# Side-chain substitutions in a minibinder against a Sphingomonas hemerythrin-like protein

The target is a hemerythrin-like domain-containing protein from an unclassified Sphingomonas, with the sequence: MSLTVLCDGHRELLRLMNDVIDAAGHTGATEEIAQARRTMAQAAARHLAKKNMLVIAPLSRSPCPEHRELARRLTDETLATRQAAIEHYGIWTLATIEADPREFRMTVRGLLRSLEKRFQYEEEAVFPKVIEAMQAVAAQRAA

The starting design is a 75-residue minibinder: DDDDDDDDSFFGFEYFATYFYLNYLISRALPADPDDPDKRLEKIDKLFDIADKIMTSDPSGFKDLIRRFLEVLRA

The predicted pose of the binder on its target:
Amino acid sequence: MSLTVLCDGHRELLRLMNDVIDAAGHTGATEEIAQARRTMAQAAARHLAKKNMLVIAPLSRSPCPEHRELARRLTDETLATRQAAIEHYGIWTLATIEADPREFRMTVRGLLRSLEKRFQYEEEAVFPKVIEAMQAVAAQRAA
Amino acid sequence: DDDDDDDDSFFGFEYFATYFYLNYLISRALPADPDDPDKRLEKIDKLFDIADKIMTSDPSGFKDLIRRFLEVLRA
Repeated sequence: MSLTVLCDGHRELLRLMNDVIDAAGHTGATEEIAQARRTMAQAAARHLAKKNMLVIAPLSRSPCPEHRELARRLTDETLATRQAAIEHYGIWTLATIEADPREFRMTVRGLLRSLEKRFQYEEEAVFPKVIEAMQAVAAQRAA
Repeated sequence: DDDDDDDDSFFGFEYFATYFYLNYLISRALPADPDDPDKRLEKIDKLFDIADKIMTSDPSGFKDLIRRFLEVLRA
């Protein structure tokens, strides 16, 4: 049900990252780059709020210790992702992007590849565990 | 003149940090076990829609709000 929202969000985030890369490849595209980066930041923060609600919370409430350990790991990884994103935006301002757009694009392509692998892992390994956790909570309540 | 380039720190670090602070606040403000998950998703979207409007219109307002929030936490 709700996990389709996260899968759609993954597709959107990958598309938006490609838009950032494309914008940084255009000559004199300062406003296009700024807008693409704002749109990406907006979508990423929204997506993380939904992931906390739809993935981390159900895993944390599961009677299964493996689910709770996964929730703790995902929480740590989300914190690390926030720190890396903040650092990225601190290094790459419009001025520094314009000074070295090739290096900026290489950096964002690396992030894109990492997110593709991350989203595949989440969809294939993590989301099924959320379903198991919700089933476990329902079984516990019925007993 | 000073277009957005001299405000790069706001459109970079602080702009992004504002959205992740909002993410944190929303996570704490919404019930952990809601009766209606579709209604909770709608609330998340509405809150970010409001934030998007504020950040487009008056991003310095969010900067001041974040600063004041941090001051309260340190007190």

The site is largely helical. In the starting model, the binder's second helix lays aromatic side chains across target A41, A45, L48, A85, I86 and Y89. Its third helix covers target A49, M53 and L54 and presents aspartates to target R46 and K50, while its short first helix reaches target R38, T93 and L94.

All structures and binding effects here are inferred by computation, not observed. Each mutant is built from the incumbent, the best design so far, and compared with it. Substitutions always refer to the binder.

## F48→K/D49→N

In the third helix, F48 rests on target A45, R46 and A49, and D49 forms a salt bridge with target R46. With lysine and asparagine in their places, predicted binding is far weaker.

The mutant has no reliable docked position. Adding a positive charge and removing a negative one beside an arginine is probably unfavorable, as is losing the ring's nonpolar surface. The starting design remains the incumbent.

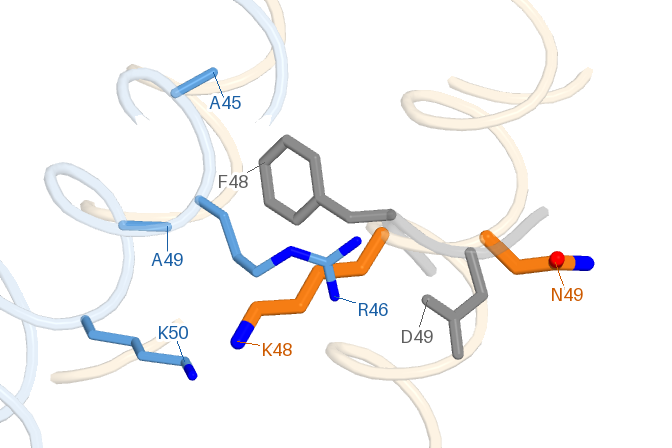
F48→K/D49→N is laid onto the earlier design's pose near target A45, R46, A49 and K50, with old side chains gray, new ones orange and target residues blue. Only one of the repeated predictions is pictured each time, with dashes for its possible hydrogen bonds; the description keeps to bonds found in a majority of the models.

## D4→H/F13→W

D4 is a loop residue with no lasting target contact, and F13, in the second helix, touches target I86. Predicted affinity is essentially unchanged, so the incumbent stays.

H4 is likewise unengaged, while W13 lies against target Y89 and G90 instead of I86. The larger ring seems to trade one patch for another of similar value.

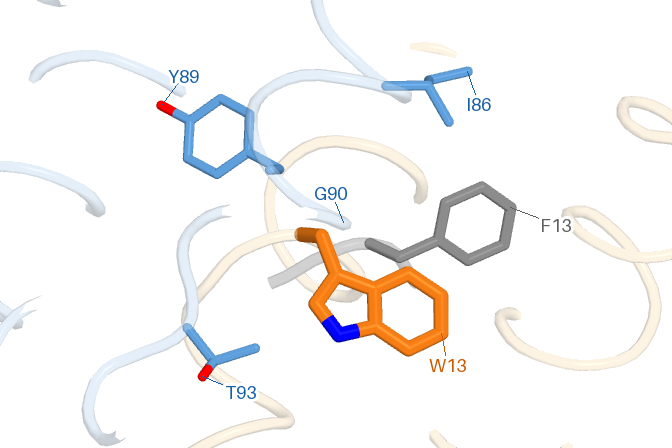
F13→W is shown with target I86, Y89, G90 and T93.

## F16→L/Y24→D

Both positions are in the second helix, where F16 sits among target A41, A85, I86 and Y89, and Y24 has no steady partner. The modelled interface improves greatly, and this mutant becomes the incumbent.

L16 keeps the ring's neighbors, and D24 forms a salt bridge with target R82. Binder N23 gains a hydrogen bond to the backbone of target A49, although binder S27 loses its bond to target N52. The new charge pair and a better fit for the smaller leucine are both plausible causes, and no mutant separates them.

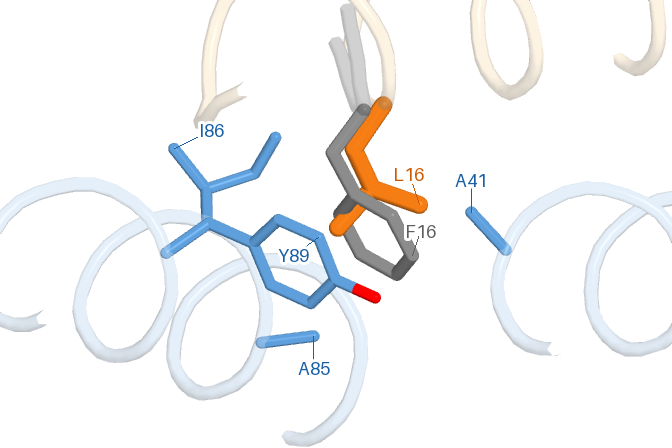
F16→L is shown among target A41, A85, I86 and Y89.

## L41→Y/D52→E

In the third helix, L41 nestles against target K50, M53 and L54, while D52 touches target Q42 and pairs with target R46. This mutant scores far below the incumbent.

No dependable complex emerges. Tyrosine may be too bulky for the leucine's place, and glutamate, though still negative, may put its charge at the wrong distance.

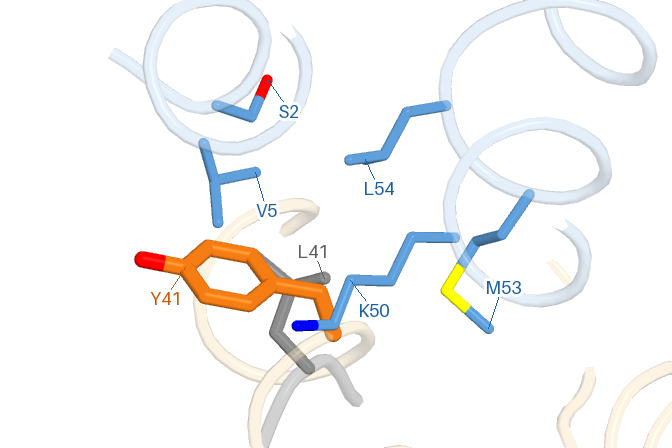
L41→Y is shown with target S2, V5, K50, M53 and L54.

## D33→E/F48→P

Loop residue D33 makes salt bridges with target R61 and R141, and F48 covers target A45, R46 and A49. Predicted affinity falls sharply.

The model cannot place this binder with confidence. Proline is the likelier culprit, since it removes the ring and lacks the backbone NH needed within a helix, but the longer acid may contribute.

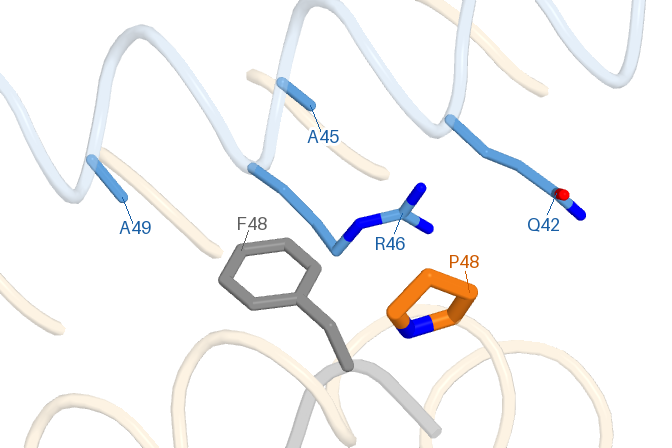
F48→P is shown beside target Q42, A45, R46 and A49.

## D8→L/A32→M

D8, in the first helix, touches target T93 and L94 and hydrogen-bonds to the latter's backbone. The backbone of loop residue A32 bonds to target R61. The pair of substitutions is expected to hurt.

L8 finds no steady partner. M32 keeps the backbone bond, but its neighbor D33 loses its salt bridges to target R61 and R141. The methionine may disturb the loop, though the lost contacts do not establish a cause.

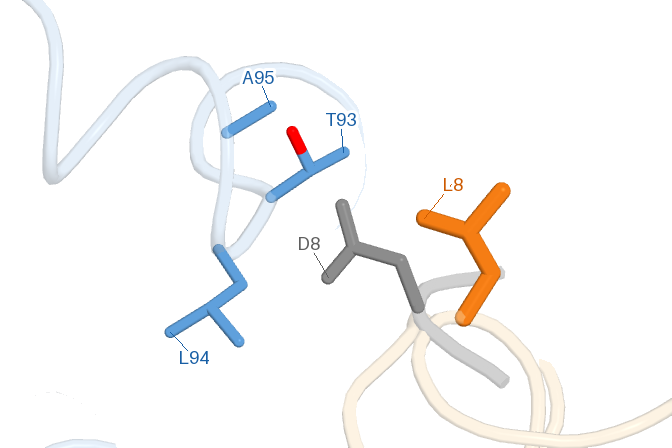
D8→L is shown near target T93, L94 and A95.

## F20→I/F48→R

F20, in the second helix, lies against target L48, R82 and I86, and F48 meets target A45, R46 and A49. The modelled interface deteriorates severely.

The binding pose becomes uncertain. Both interface helices lose a ring, and the new arginine would sit beside target R46, where like charges probably repel.

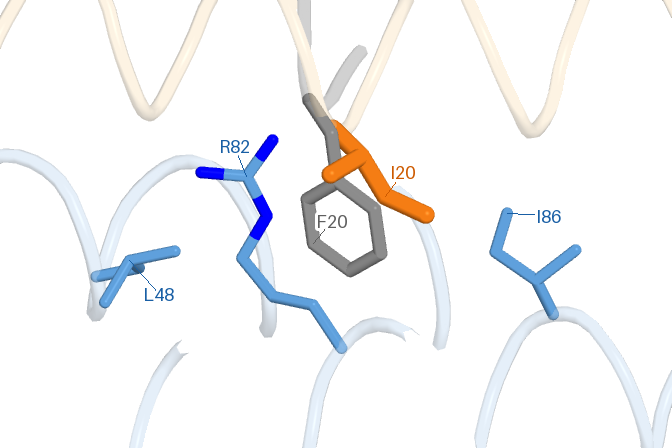
F20→I is laid onto the earlier design's pose beside target L48, R82 and I86.

## F13→G/D33→N

In the incumbent, F13 contacts target I86, Y89 and G90, and D33 pairs with target R61 and R141. The mutant scores about level with the incumbent and does not replace it.

G13 only grazes the ring's former neighbors, and N33 touches target R61 without any salt bridge. Apparently neither the ring nor the loop's charge is essential: a visible contact need not contribute much.

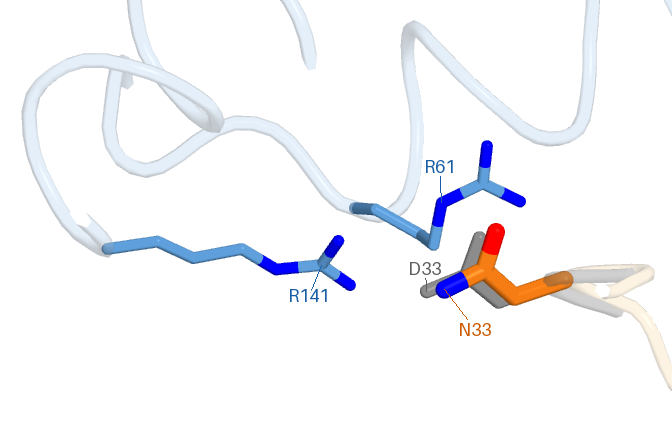
D33→N is shown with target R61 and R141.

## L16→H/P37→D

L16 occupies the patch formed by target A41, A85, I86 and Y89, while P37, in the third helix, just brushes target M53. Predicted binding is weaker.

H16 retains only target Y89, and D37 touches target S2. Other contacts shift too, with binder F20 leaving target I86. A polar imidazole probably suits this nonpolar patch poorly, although the aspartate may share the blame.

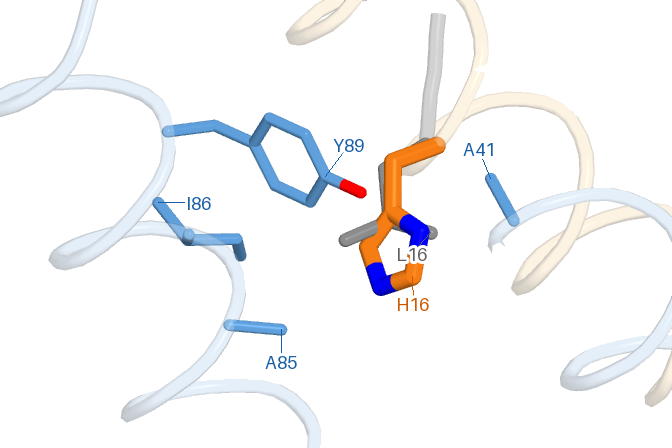
L16→H is shown among target A41, A85, I86 and Y89.

## L41→W/D52→K

L41 contacts target K50, M53 and L54, and D52 is a salt-bridge partner of target R46. Here predicted affinity falls a long way.

No trustworthy pose is found. Tryptophan adds considerable bulk, and lysine would turn attraction to the arginine into repulsion. Either could be enough.

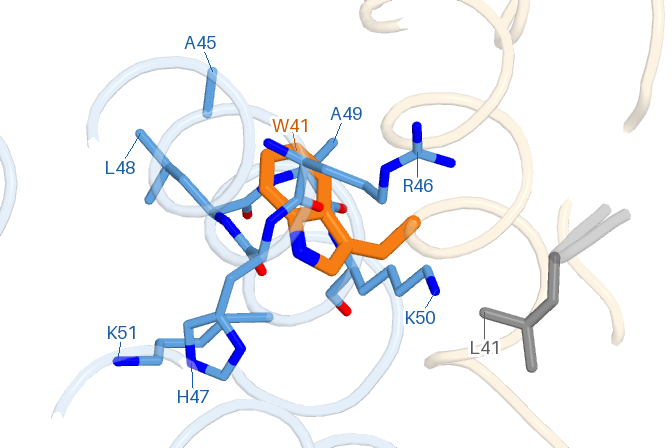
L41→W is laid onto the earlier design's pose near target R46, H47, A49, K50 and K51.

## L41→F/D49→N

The leucine beside target K50, M53 and L54 becomes phenylalanine, and an aspartate paired with target R46 becomes its neutral amide. The result scores far below the incumbent.

Docking is again unreliable. Phenylalanine lacks tyrosine's hydroxyl, so ring size or shape may be the shared problem at position 41. Each ring, however, has come with a change to an aspartate facing target R46.

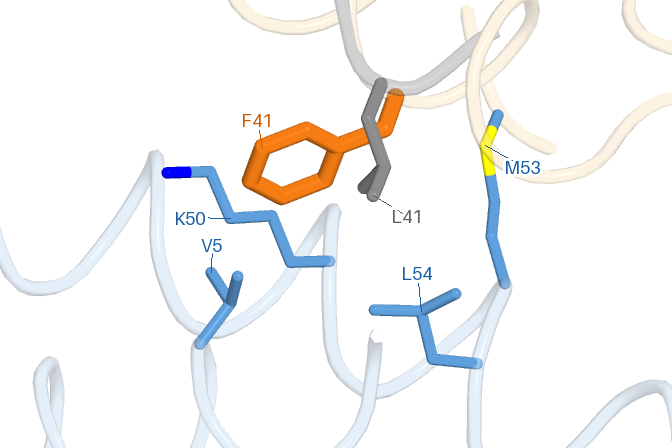
L41→F is shown with target V5, K50, M53 and L54.

## N23→Y/D52→T

N23, in the second helix, hydrogen-bonds to the backbone of target A45 and A49 and touches target L48. D52 pairs with target R46. These substitutions are expected to hurt badly.

The mutant lacks a convincing bound arrangement. Tyrosine is unlikely to fit where a small amide reaches the target's backbone, and threonine cannot keep the salt bridge.

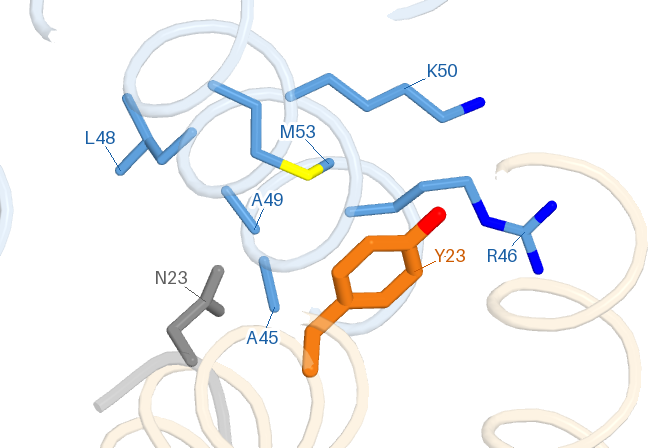
N23→Y is shown near target A45, R46, L48, A49, K50 and M53.

## D8→P/F11→N

In the first helix, D8 engages target T93 and L94, and F11 leans on target A34, R37 and R38. Predicted binding holds roughly steady, and the incumbent is retained.

Neither new residue keeps a stable target contact, while binder I44 picks up target M53. The first helix therefore seems dispensable for contact, and losing D8's interactions is probably not enough to explain the D8→L/A32→M result.

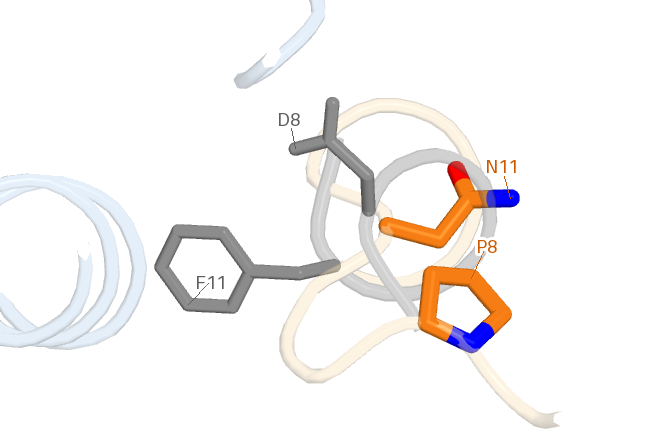
D8→P/F11→N is shown with the old binder laid onto the new pose and no target residue close enough to draw.

## L16→V/L41→W

One leucine faces target A41, A85, I86 and Y89, and the other faces target K50, M53 and L54. With both replaced, the modelled interface deteriorates drastically.

No pose is well supported, even though the aspartates facing target R46 are intact. That strengthens the case against a ring at position 41, but valine is shorter than leucine, less suited to helices, and could itself be costly.

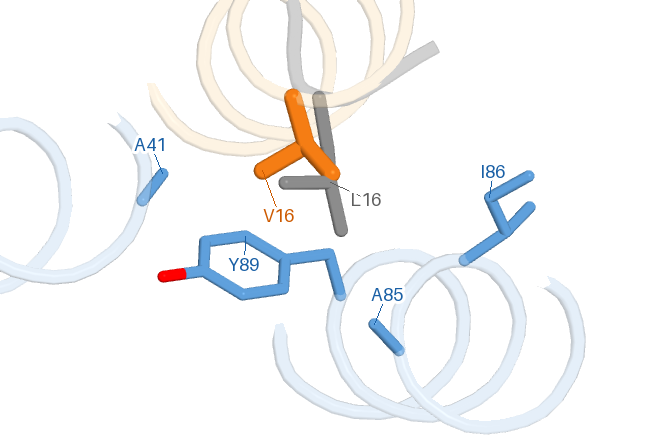
L16→V is shown among target A41, A85, I86 and Y89.

## Y15→F/F48→L

Y15, in the second helix, rests on target R38 and A41 and hydrogen-bonds to target Q42. F48 spans target A45, R46 and A49. Predicted affinity falls.

F15 touches target A41 and Q42 but has no hydroxyl for the bond. L48 contacts target R46, A49 and K50, leaving A45, and binder N23 loses its bond to target A49. Leucine's nonpolar character may explain why a pose survives here, unlike with lysine, arginine or proline at position 48.

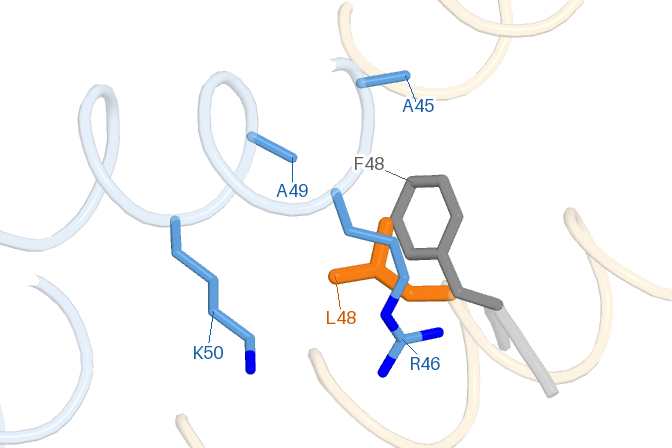
F48→L is shown beside target A45, R46, A49 and K50.

## A17→S/D49→S

A17, in the second helix, lightly touches target I86, and D49 is paired with target R46. The double serine mutant scores below the incumbent.

S17 remains marginal, and S49 scarcely reaches target R46. The missing salt bridge is the most evident explanation, although serine also stabilizes helices less well than alanine.

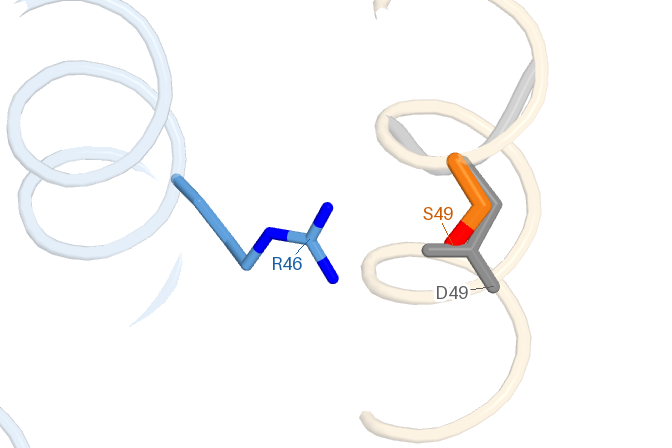
D49→S is shown with target R46.

## D8→N/F20→I

D8 contacts target T93 and L94, and F20 fills the space beside target L48, R82 and I86. Predicted binding is much weaker.

N8 touches only target L94, and I20 only target R82. Binder L16 also loses target A41, and binder D33 loses target R61. Since position 8 tolerated proline, the likelier cause is that isoleucine cannot cover the ring's nonpolar patch.

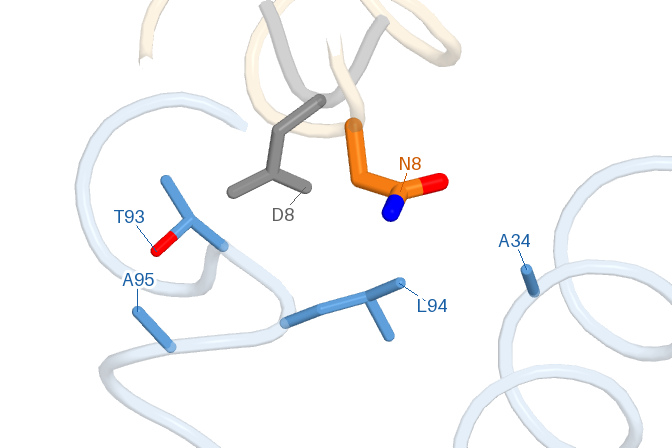
D8→N is shown near target A34, T93, L94 and A95.

## F20→Q/D33→Q

F20 lies against target L48, R82 and I86, while D33 bridges target R61 and R141. With glutamine at both positions, the modelled interface deteriorates.

Q20 hydrogen-bonds with target R82 and touches target I86, but misses target L48. Q33 has no steady partner. Losing the charge at position 33 was tolerated before, which suggests that the new hydrogen bonding does not make up for the lost ring.

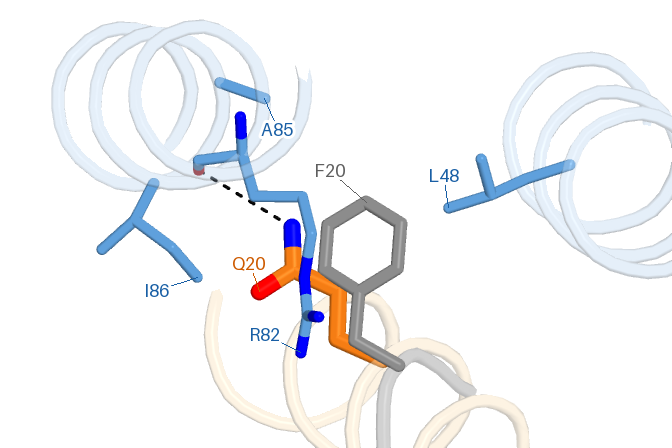
F20→Q is shown with target L48, R82, A85 and I86.

## F13→Y/K39→E

F13 touches target I86, Y89 and G90, whereas K39, in the third helix, has no persistent target contact. Predicted affinity rises, making this mutant the incumbent.

Y13 lies against target Y89 and G90, and E39 remains unengaged, so the contacts do not explain the gain. The charge reversal might suit a site rich in arginine and lysine at longer range, but neither substitution is tested alone.

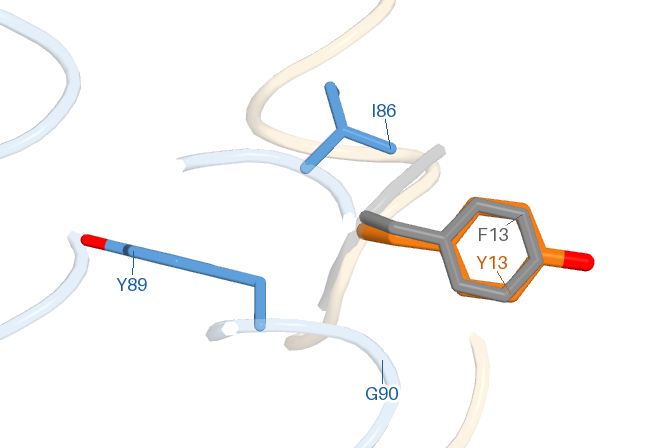
F13→Y is shown with target I86, Y89 and G90.

## The resulting design

The best design overall carries F13→Y/F16→L/Y24→D/K39→E. It has a confidently modelled interface and far stronger predicted binding than the starting design.

Its sequence is: DDDDDDDDSFFGYEYLATYFYLNDLISRALPADPDDPDERLEKIDKLFDIADKIMTSDPSGFKDLIRRFLEVLRA

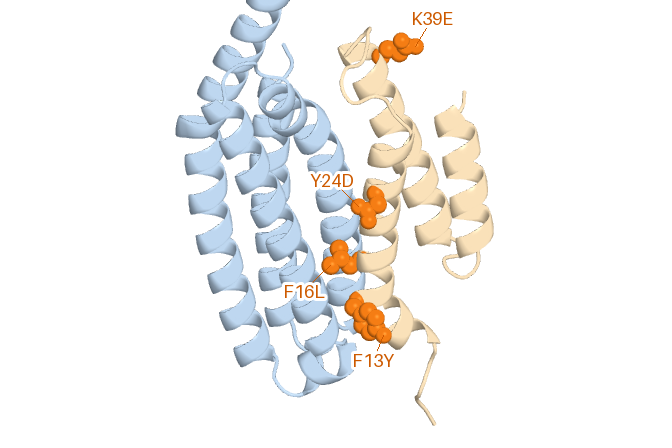
The final complex is shown with the target pale blue, the binder pale orange and the side chains that differ from the start as orange spheres.

## What this target wants from a binder

The predictions favor an interface carried by the binder's second and third helices, with well-fitted nonpolar side chains flanked by acids. Because substitutions came in pairs, each positional preference is an inference.

On the second helix, they favor leucine at 16 against target A41, A85, I86 and Y89, and phenylalanine at 20 against target L48, R82 and I86. Polar support comes from tyrosine at 15 bonding to target Q42, asparagine at 23 reaching the target's backbone, and aspartate at 24 pairing with target R82.

On the third helix, they favor leucine at 41 against target K50, M53 and L54, phenylalanine at 48 over target A45, R46 and A49, and aspartates at 49 and 52 facing target R46. Binder D45 pairs with target R46 and K50 but was never varied.

Binder positions 8, 11, 13 and 33 can lose contacts at little predicted cost, although the best design pairs tyrosine at 13 with glutamate at 39. The predictions disfavor positive charge or lost acids near target R46, rings at binder positions 23 and 41, proline at 48, and polar or β-branched replacements at 16 and 20.